# Mutations in a nanobody designed against CusF

The target was the Cu/Ag efflux protein CusF from Alcaligenaceae.

Target sequence: MMRTSAISAFFSFSLRCSAVMAAVAVPLAGVSQAAEPAVQAKASGEVRRVDAANGKVTIKHGAIPELELGAMTLVYRISPELIVLVKPGDNIRFTATRTDGQYWVIAID

Starting nanobody, numbered sequentially along the chain: QVQLVETGGGLVQPGGSLRLSCTASGFTGNFNVATWYRQAPGKQRELVAVIDIVEDEINYTDSVRGRFTISRDNTKNMVYLQMNSLKPEDTAVYYCNVDGTGSWGQGTQVTVSS

Computed backbone of the complex, before any changes:
């Protein structure tokens, strides 16, 4: 005497075919590139000149002690996404960093 | 394309003086901002002095203020750094830059040693 527990498992929605993600290639091995971030500092200043073609903005700003800068006018590097937010004459609050002797604007409030 | 050539470095004793020169070529018109940087062994390149010709402003990092003087010759696209009262910690390769260009010259070595 045999009892048959016929379990027709409907793995229906496991069909989340969403798995379409093909997350197959999970090269998460690349995630180990977490470099130590450089010093960042918030500052404010007036935009004096913008060179969007070359990703540069000239800012007249007060002292930024975290970057060892006094009050000065300095050319910063800036991403294409951020440079469209500024025009000569604007007074901005921004986040700056220093990498290998170059100064970058990495955020604008 | 901007090309930068730094000259005037050398070996000096503590308390000595040197005058660095920077020639910027390949530049159309005048540059607006000139900067001196330096790089000591094992360190990142750091700002030393900046002159903004448009705003008529000059600034220095605190470690050189009162000892170094940045200047320029408008007619020759040249920038200078007069370095007085040199100290061993001023030993570095010195670089100029104009308008934040992404390229660097070879630099000029300054060595301050007793």
């Amino acid at each position: 005497m045999m009892r048959t527990s016929a379990i027709s498992a409907f793995f229906s929605f496991s069909l989340r075919c969403s798995a379409v993600m093909a997350a197959v290639a999970v090269p998460l091995a690349g995630v180990s590139q977490a470099a130590e971030p450089a010093v960042q500092a918030k500052a404010s200043g007036e935009v004096r000149r913008v060179d969007a073609a070359n990703g540069k903005v000239t800012i007249k700003h007060g002292a930024i002690p975290e970057l060892e800068l006094g009050a000065m006018t300095l050319v910063y590097r800036i991403s294409p996404e951020l440079i469209v937010l500024v025009k000569p004459g604007d007074n901005i609050r921004f986040t700056a960093t220093r990498t290998d002797g170059q100064y970058w604007v990495i955020a604008i409030d | 394309q901007v090309q930068l050539v730094e000259t005037g470095g050398g070996l000096v004793q503590p308390g000595g003086s040197l005058r660095l020169s920077c020639t910027a070529s390949g530049f159309t018109g005048n540059f607006n901002v000139a900067t001196w940087y330096r790089q000591a062994p094992g360190k990142q390149r750091e700002l030393v002095a900046v002159i903004d010709i448009v705003e008529d402003e000059i600034n220095y990092t605190d470690s050189v203020r009162g000892r170094f003087t940045i200047s320029r010759d408008n007619t020759k696209n040249m920038v200078y750094l007069q370095m007085n009262s040199l100290k061993p910690e001023d030993t570095a390769v010195y670089y100029c830059n104009v308008d934040g260009t992404g390229s660097w010259g070879q630099g000029t070595q300054v060595t301050v040693s007793s």

All structures and binding outcomes described here were computed, and none came from an assay.

## Round 1: G102D

Introduced into the binder, G102D improved the predicted affinity. G102, in CDR3, had made no stable contact with the target, whereas D102 formed a salt bridge with target R77. Neighbouring binder T101 also gained a backbone hydrogen bond to target Q102. The benefit probably came from giving the arginine a polar partner where glycine had offered no side chain. The variant became the incumbent, the best design so far.

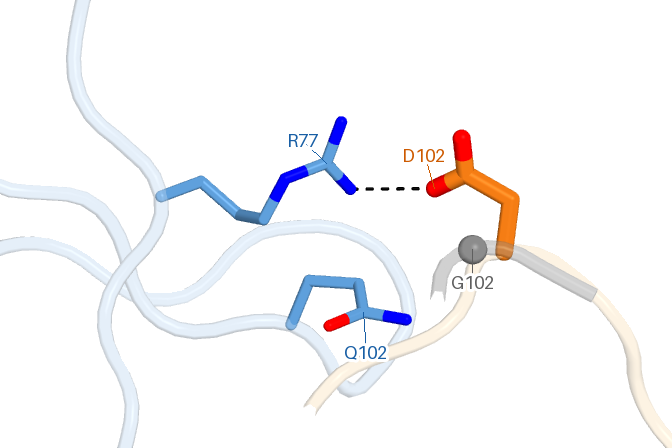
Binder G102D near target R77 and Q102, with the old side chain in gray, the new one in orange and target residues in blue. Here and below, any dashes link polar atoms that lie close in one sampled model; the description keeps to bonds found in a majority of the models.

## Round 2: N59W and D102Q

The N59W/D102Q form was predicted to grip the target about as tightly as the incumbent. In CDR2, W59 rested against target M72 as the asparagine had. Binder Q102 still touched target R77 but without the salt bridge, and framework Y37 gained contact with target G101. Either glutamine was an adequate partner for the arginine or gains elsewhere offset the lost charge. Neither mutation was kept.

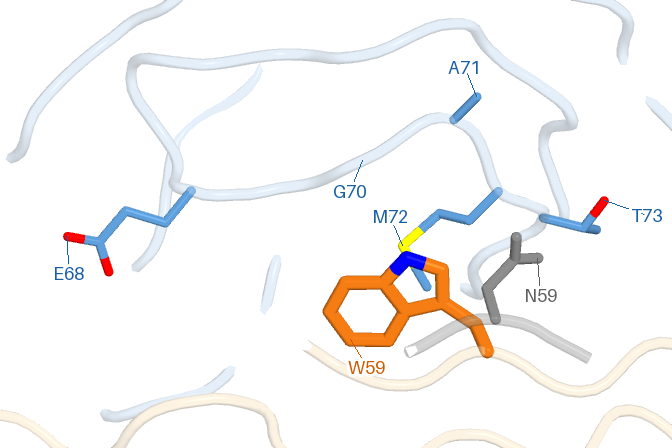
Binder N59W with target E68, G70, A71, M72 and T73.

## Round 3: D52N

Variant D52N had lower predicted affinity than the incumbent and was discarded. D52, in CDR2, had formed a salt bridge with target R49 and packed against target T73, while N52 only grazed target T58 and T73. Because asparagine is nearly the same shape as aspartate, the loss pointed to the negative charge as the useful feature.

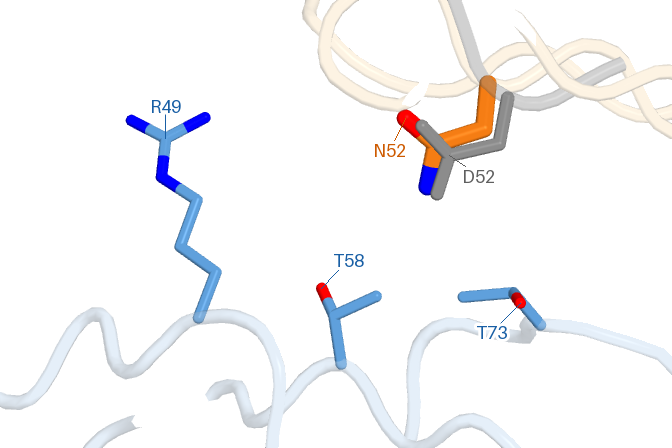
Binder D52N with target R49, T58 and T73.

## Round 4: E57Y

For E57Y, the prediction was a large reduction in binding. E57, in CDR2, had made a salt bridge to target K60 and a hydrogen bond to target T73. The tyrosine variant could not be placed on the target with confidence, so its contacts were unknown. A bulky, neutral ring was presumably a poor substitute for a flexible acid beside the lysine, and E57 stayed.

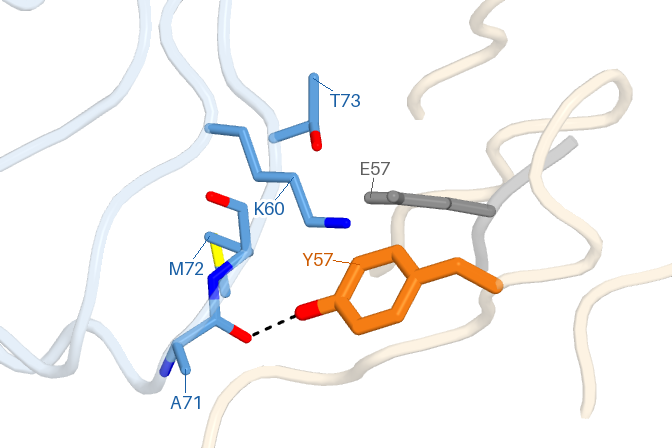
Binder E57Y with target K60, A71, M72 and T73.

## Round 5: N59R and G100M

Introduced together, N59R and G100M severely compromised the predicted affinity. Binder N59 had lain against target M72, and G100 in CDR3 had lightly touched target K56, V75, R77 and Q102. No reliable binding pose emerged for the variant. Arginine may have been unwelcome on this basic target surface, or methionine too large for the space around the glycine. The effects could not be separated, and both mutations were dropped.

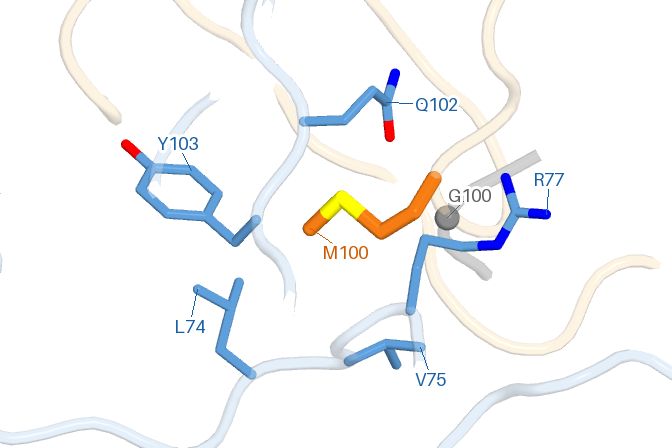
Binder G100M with target L74, V75, R77, Q102 and Y103.

## Round 6: E55D and T101D

The E55D/T101D form was predicted to grip the target much more tightly. In CDR3, D101 kept the threonine's backbone hydrogen bond to target Q102 and added a salt bridge with target K56. In CDR2, E55 had paired with target R48 and R49, while the shorter D55 paired with R48 alone. Framework L47 also gained packing against target L74.

The new charge pair was a plausible source of the gain, although neither mutation was made alone. Both entered the incumbent.

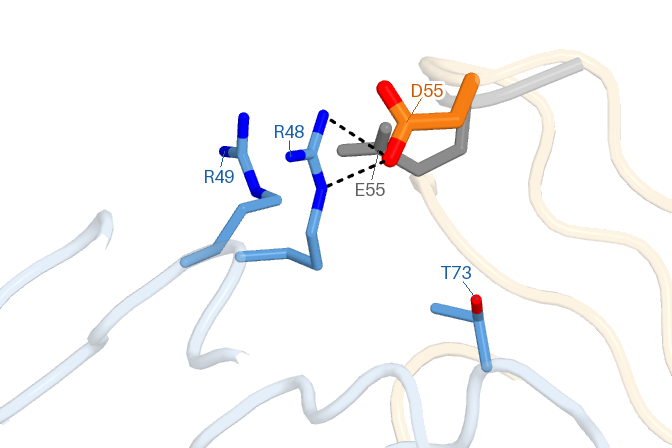
Binder E55D with target R48, R49 and T73.

## Round 7: V33W and N59P

Variant V33W/N59P had far lower predicted affinity than the incumbent and was not retained. V33 in CDR1 had packed against target V75, and binder N59 against target M72, but the mutant complex was too uncertain to interpret. Tryptophan may have crowded a site suited to valine, or proline, which lacks a backbone amide hydrogen, may have disturbed the end of CDR2.

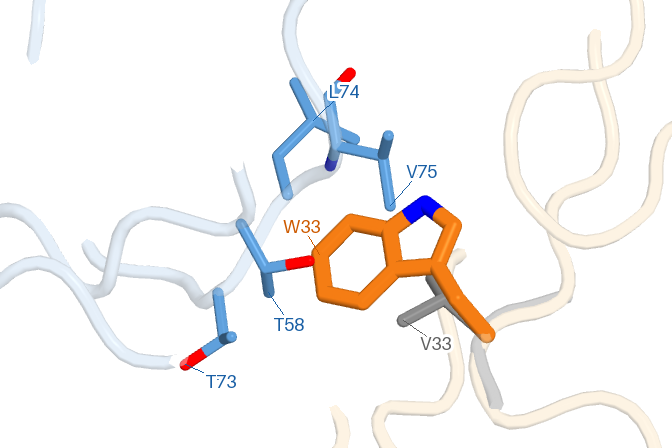
Binder V33W, laid onto the earlier design's pose, with target T58, T73, L74 and V75.

## Round 8: D101N

The prediction for D101N was reduced binding. Binder N101 preserved the backbone hydrogen bond to target Q102, but the salt bridge with target K56 became a hydrogen bond. With size almost unchanged, this comparison suggested that the charge of D101 mattered and had contributed in round 6. The incumbent kept its aspartate.

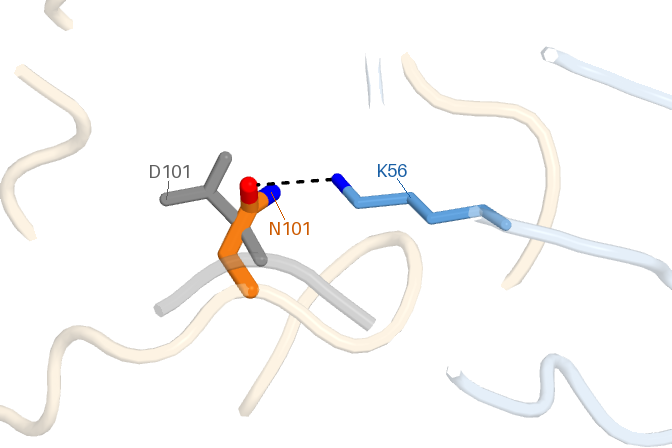
Binder D101N with target K56.

## Round 9: D55L

Placed in the binder, D55L greatly compromised the computed affinity. Leucine lay against target R48 but could not replace the salt bridge. Binder E57 picked up a salt bridge to that arginine while losing its packing against target K60. Binder V50 and D52 also lost packing against target M72 and T73, respectively. Removing the acid thus appeared to unsettle much of CDR2, and D55 was retained.

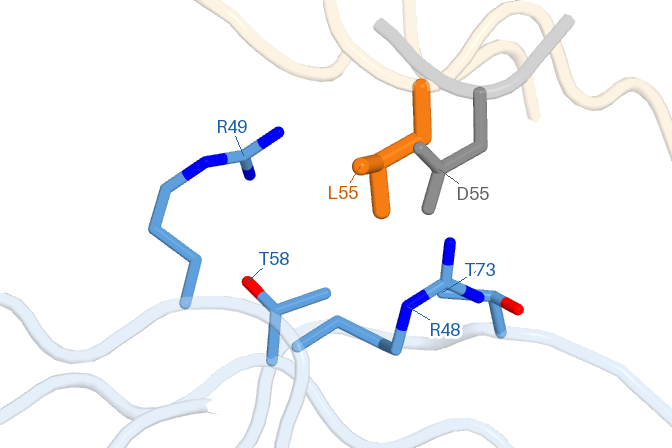
Binder D55L with target R48, R49, T58 and T73.

## Round 10: N32K and G100A

The N32K/G100A form gripped the target more tightly in the prediction and became the incumbent. Binder A100 kept the glycine's backbone hydrogen bond to target R77 and added packing against target V75. In CDR1, residue 32 only brushed target R49, whether as asparagine or lysine. The contacts suggested that a methyl group meeting the valine was the useful change, but a contribution from K32 could not be excluded.

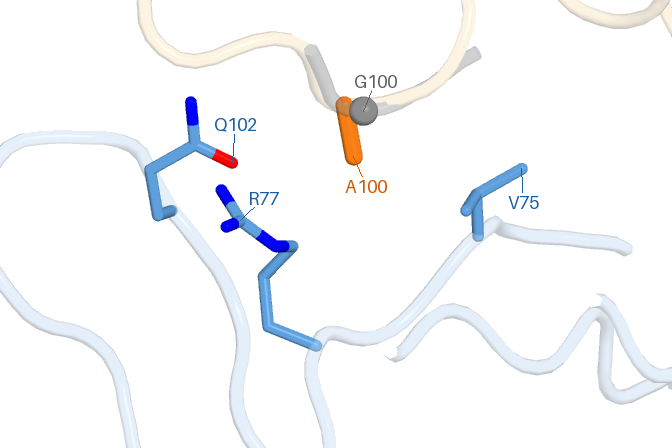
Binder G100A with target V75, R77 and Q102.

## Round 11: V50T and D55L

Against the incumbent, variant V50T/D55L had lower predicted affinity and was set aside. In CDR2, T50 gave up the valine's packing against target M72 and only skimmed target T73 and L74. L55 lost the salt bridges that D55 made with target R48 and R49 in this incumbent.

Binder E57 again paired with target R48, and binder L47 and E57 gained packing against target Y103 and T73, respectively, but other CDR2 packing was lost. The result was consistent with round 9 and left the separate effect of V50T unresolved.

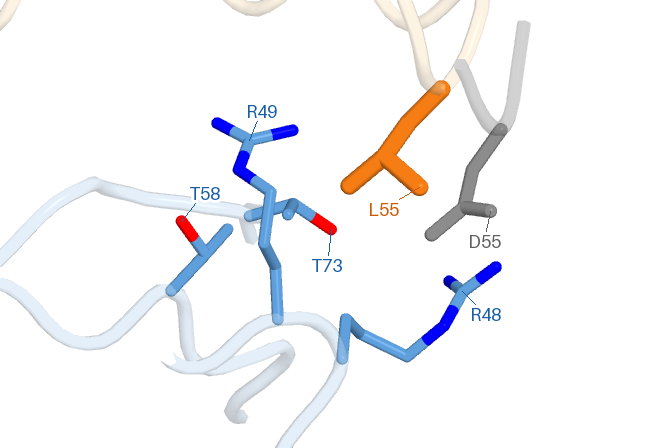
Binder D55L beside target R48, R49, T58 and T73.

## Round 12: V54F and D55T

For V54F with D55T, the prediction was sharply reduced binding, and neither was kept. In CDR2, F54 lay against target R49 as valine had, while T55 made only faint contact with target R48 and R49 in place of salt bridges. Framework Q44 lost its hydrogen bond to target R98, and binder D52 and E57 lost packing against target T73 and K60. Loss of the acid again seemed a likely cause, though the larger ring may have added to it.

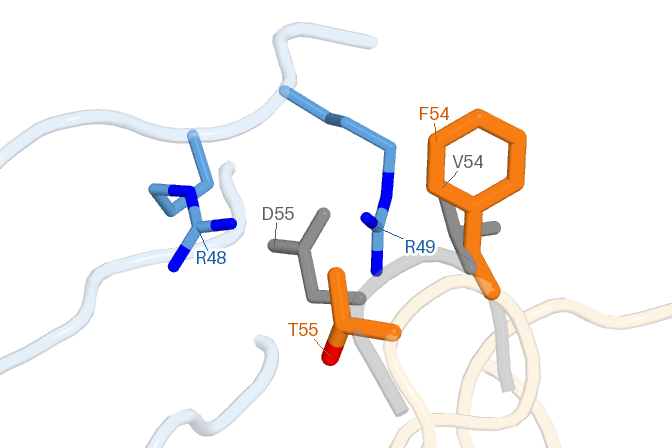
Binder D55T and V54F with target R48 and R49.

## Round 13: E57F and A100Y

Introduced as a pair, E57F and A100Y gave a much weaker predicted affinity. They replaced the glutamate that engaged target K60 and T73 and the alanine that sat against target V75. The variant had no dependable pose and was dropped. It echoed rounds 4 and 5, which had included an aromatic residue at binder position 57 and a large one at 100, so either mutation could have been responsible.

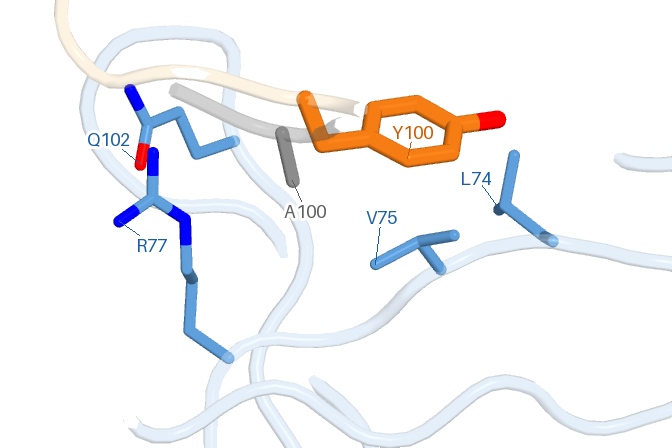
Binder A100Y with target L74, V75, R77 and Q102.

## Round 14: D52I

The D52I form was predicted to hold the target far less tightly. Isoleucine maintained packing against target T73 but lost the salt bridge to target R49, while binder V50 and E57 lost packing against target M72 and K60. Since neither a polar nor a hydrophobic neutral residue had matched aspartate, the position appeared to need its charge. D52 stayed.

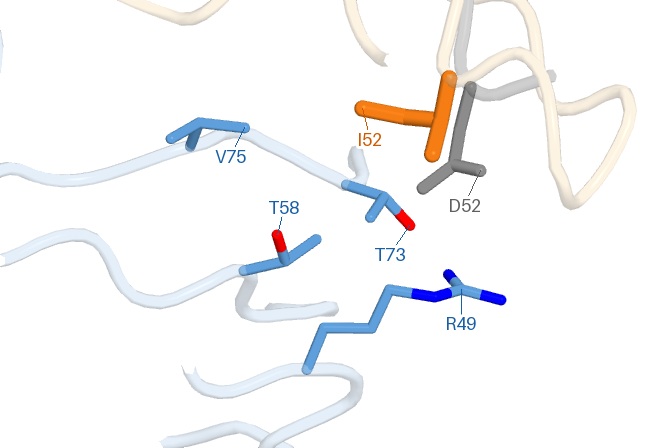
Binder D52I with target R49, T58, T73 and V75.

## Round 15: V54E and D99W

Variant V54E/D99W had far lower computed affinity than the incumbent and was discarded. Binder E54 exchanged packing for a salt bridge with target R49. In CDR3, W99 kept the backbone hydrogen bond to target K56, packed against target R49, K56 and V75, and hydrogen-bonded to target D51.

Elsewhere, framework Y37 lost its hydrogen bond and packing with target G101, and framework L47 traded target L74 for Y103. The local gains may have come at the cost of the framework's fit, but the contacts did not clearly explain so large a decline.

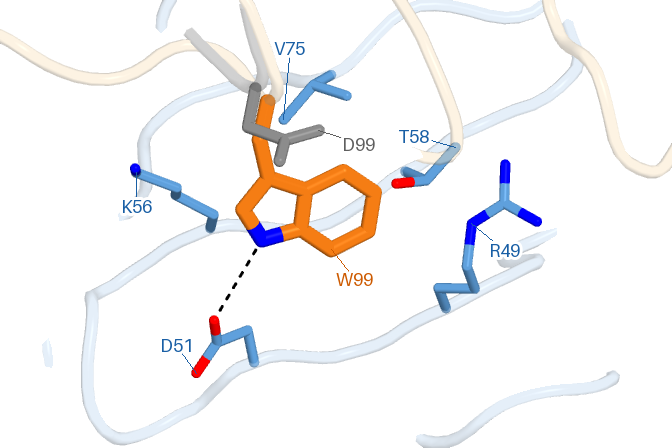
Binder D99W with target R49, D51, K56, T58 and V75.

## Round 16: I53V

The prediction for I53V was essentially unchanged binding. Neither residue at this CDR2 position made a lasting contact with the target, which probably explained why removing a carbon mattered little. Binder K32 gained packing against target R49 without evident benefit, and the incumbent kept I53.

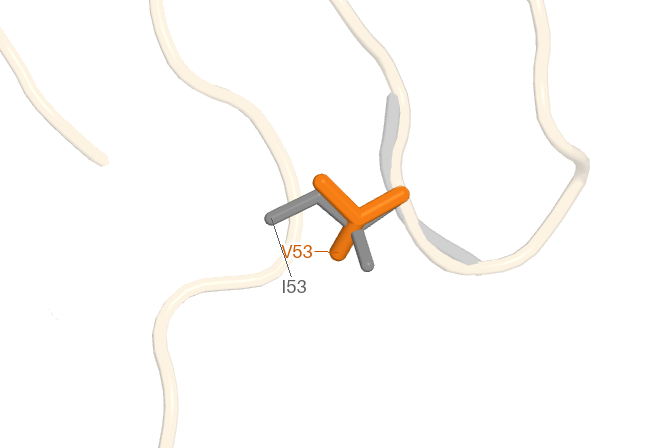
Binder I53V, with no target residue close enough to be drawn.

## Round 17: V54M and N97K

Together in the binder, V54M and N97K strongly compromised the predicted affinity. M54 still lay against target R49, and CDR3 residue 97 remained at the edge of contact with target Q102. Binder E57 lost its packing against target K60, but these modest changes did not account for the outcome. Added positive charge near a basic surface was one possible cause. Neither mutation was carried forward.

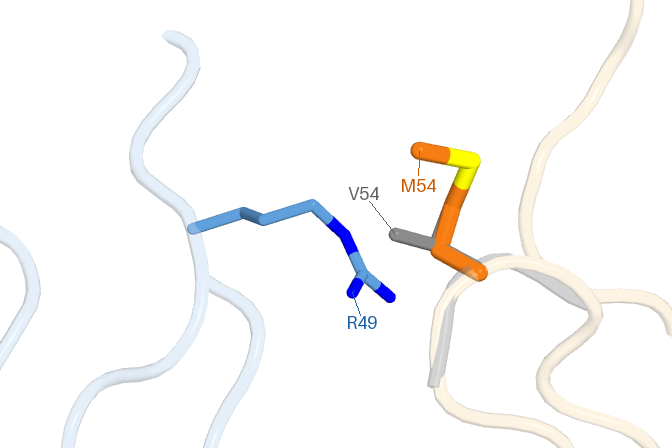
Binder V54M with target R49.

## Round 18: K32S and D102Y

The K32S/D102Y form was predicted to grip the target much less tightly and was not kept. Binder S32, like the lysine, scarcely reached target R49. Y102 leaned against target R77 in place of the salt bridge, binder D101 lost its backbone hydrogen bond to target Q102, and binder E57 lost packing against target K60. The contacts pointed toward D102Y without isolating it. Because the glutamine variant in round 2 had been tolerated, bulk may have mattered as well as charge.

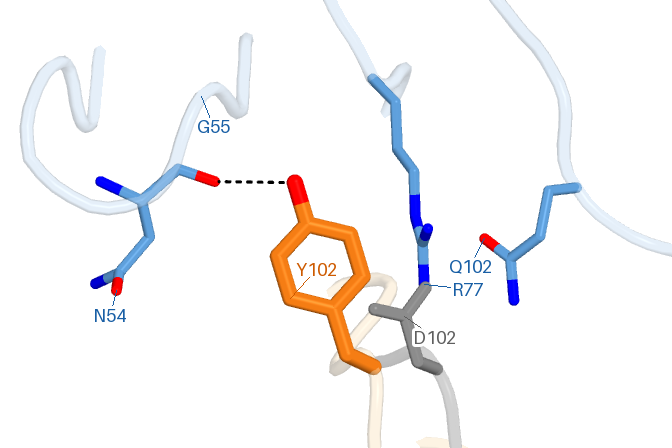
Binder D102Y with target N54, G55, R77 and Q102.

## Final design: N32K, E55D, G100A, T101D and G102D

The best design overall was the incumbent from round 10, which combined the mutations of rounds 1, 6 and 10. Its predicted binding was far better than that of the starting nanobody, and its interface was modelled with confidence.

Final sequence: QVQLVETGGGLVQPGGSLRLSCTASGFTGNFKVATWYRQAPGKQRELVAVIDIVDDEINYTDSVRGRFTISRDNTKNMVYLQMNSLKPEDTAVYYCNVDADDSWGQGTQVTVSS

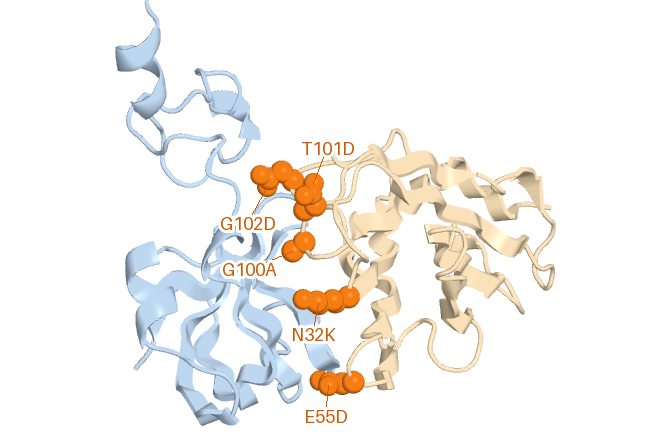
The whole final complex, with the target in pale blue, the binder in pale orange and side chains that differ from the start as orange spheres.

## What the predictions favored in a CusF binder

The predictions favored acidic side chains facing the target's arginines and lysines. In CDR2, binder D52 paired with target R49, D55 with target R48 and R49, and E57 with target K60. Single neutral replacements weakened predicted binding at each position. In CDR3, aspartate was preferred to glycine at 102, opposite target R77, and to asparagine at 101, although the D101 salt bridge to target K56 was not evident in the final model.

Around these charges, binder V33 and A100 met target V75, V54 met target R49, and L47, V50 and N59 gathered around target M72. Framework Y37 and Q44 and the backbone of binder residues 99 to 101 supplied hydrogen bonds.

The predictions most clearly disfavored removing the CDR2 acids. They also leaned toward compact hydrophobic residues at binder positions 33, 54 and 100, and against aromatics at 99 or 102, arginine or proline at 59, and lysine at 97, though that evidence came only from paired mutations.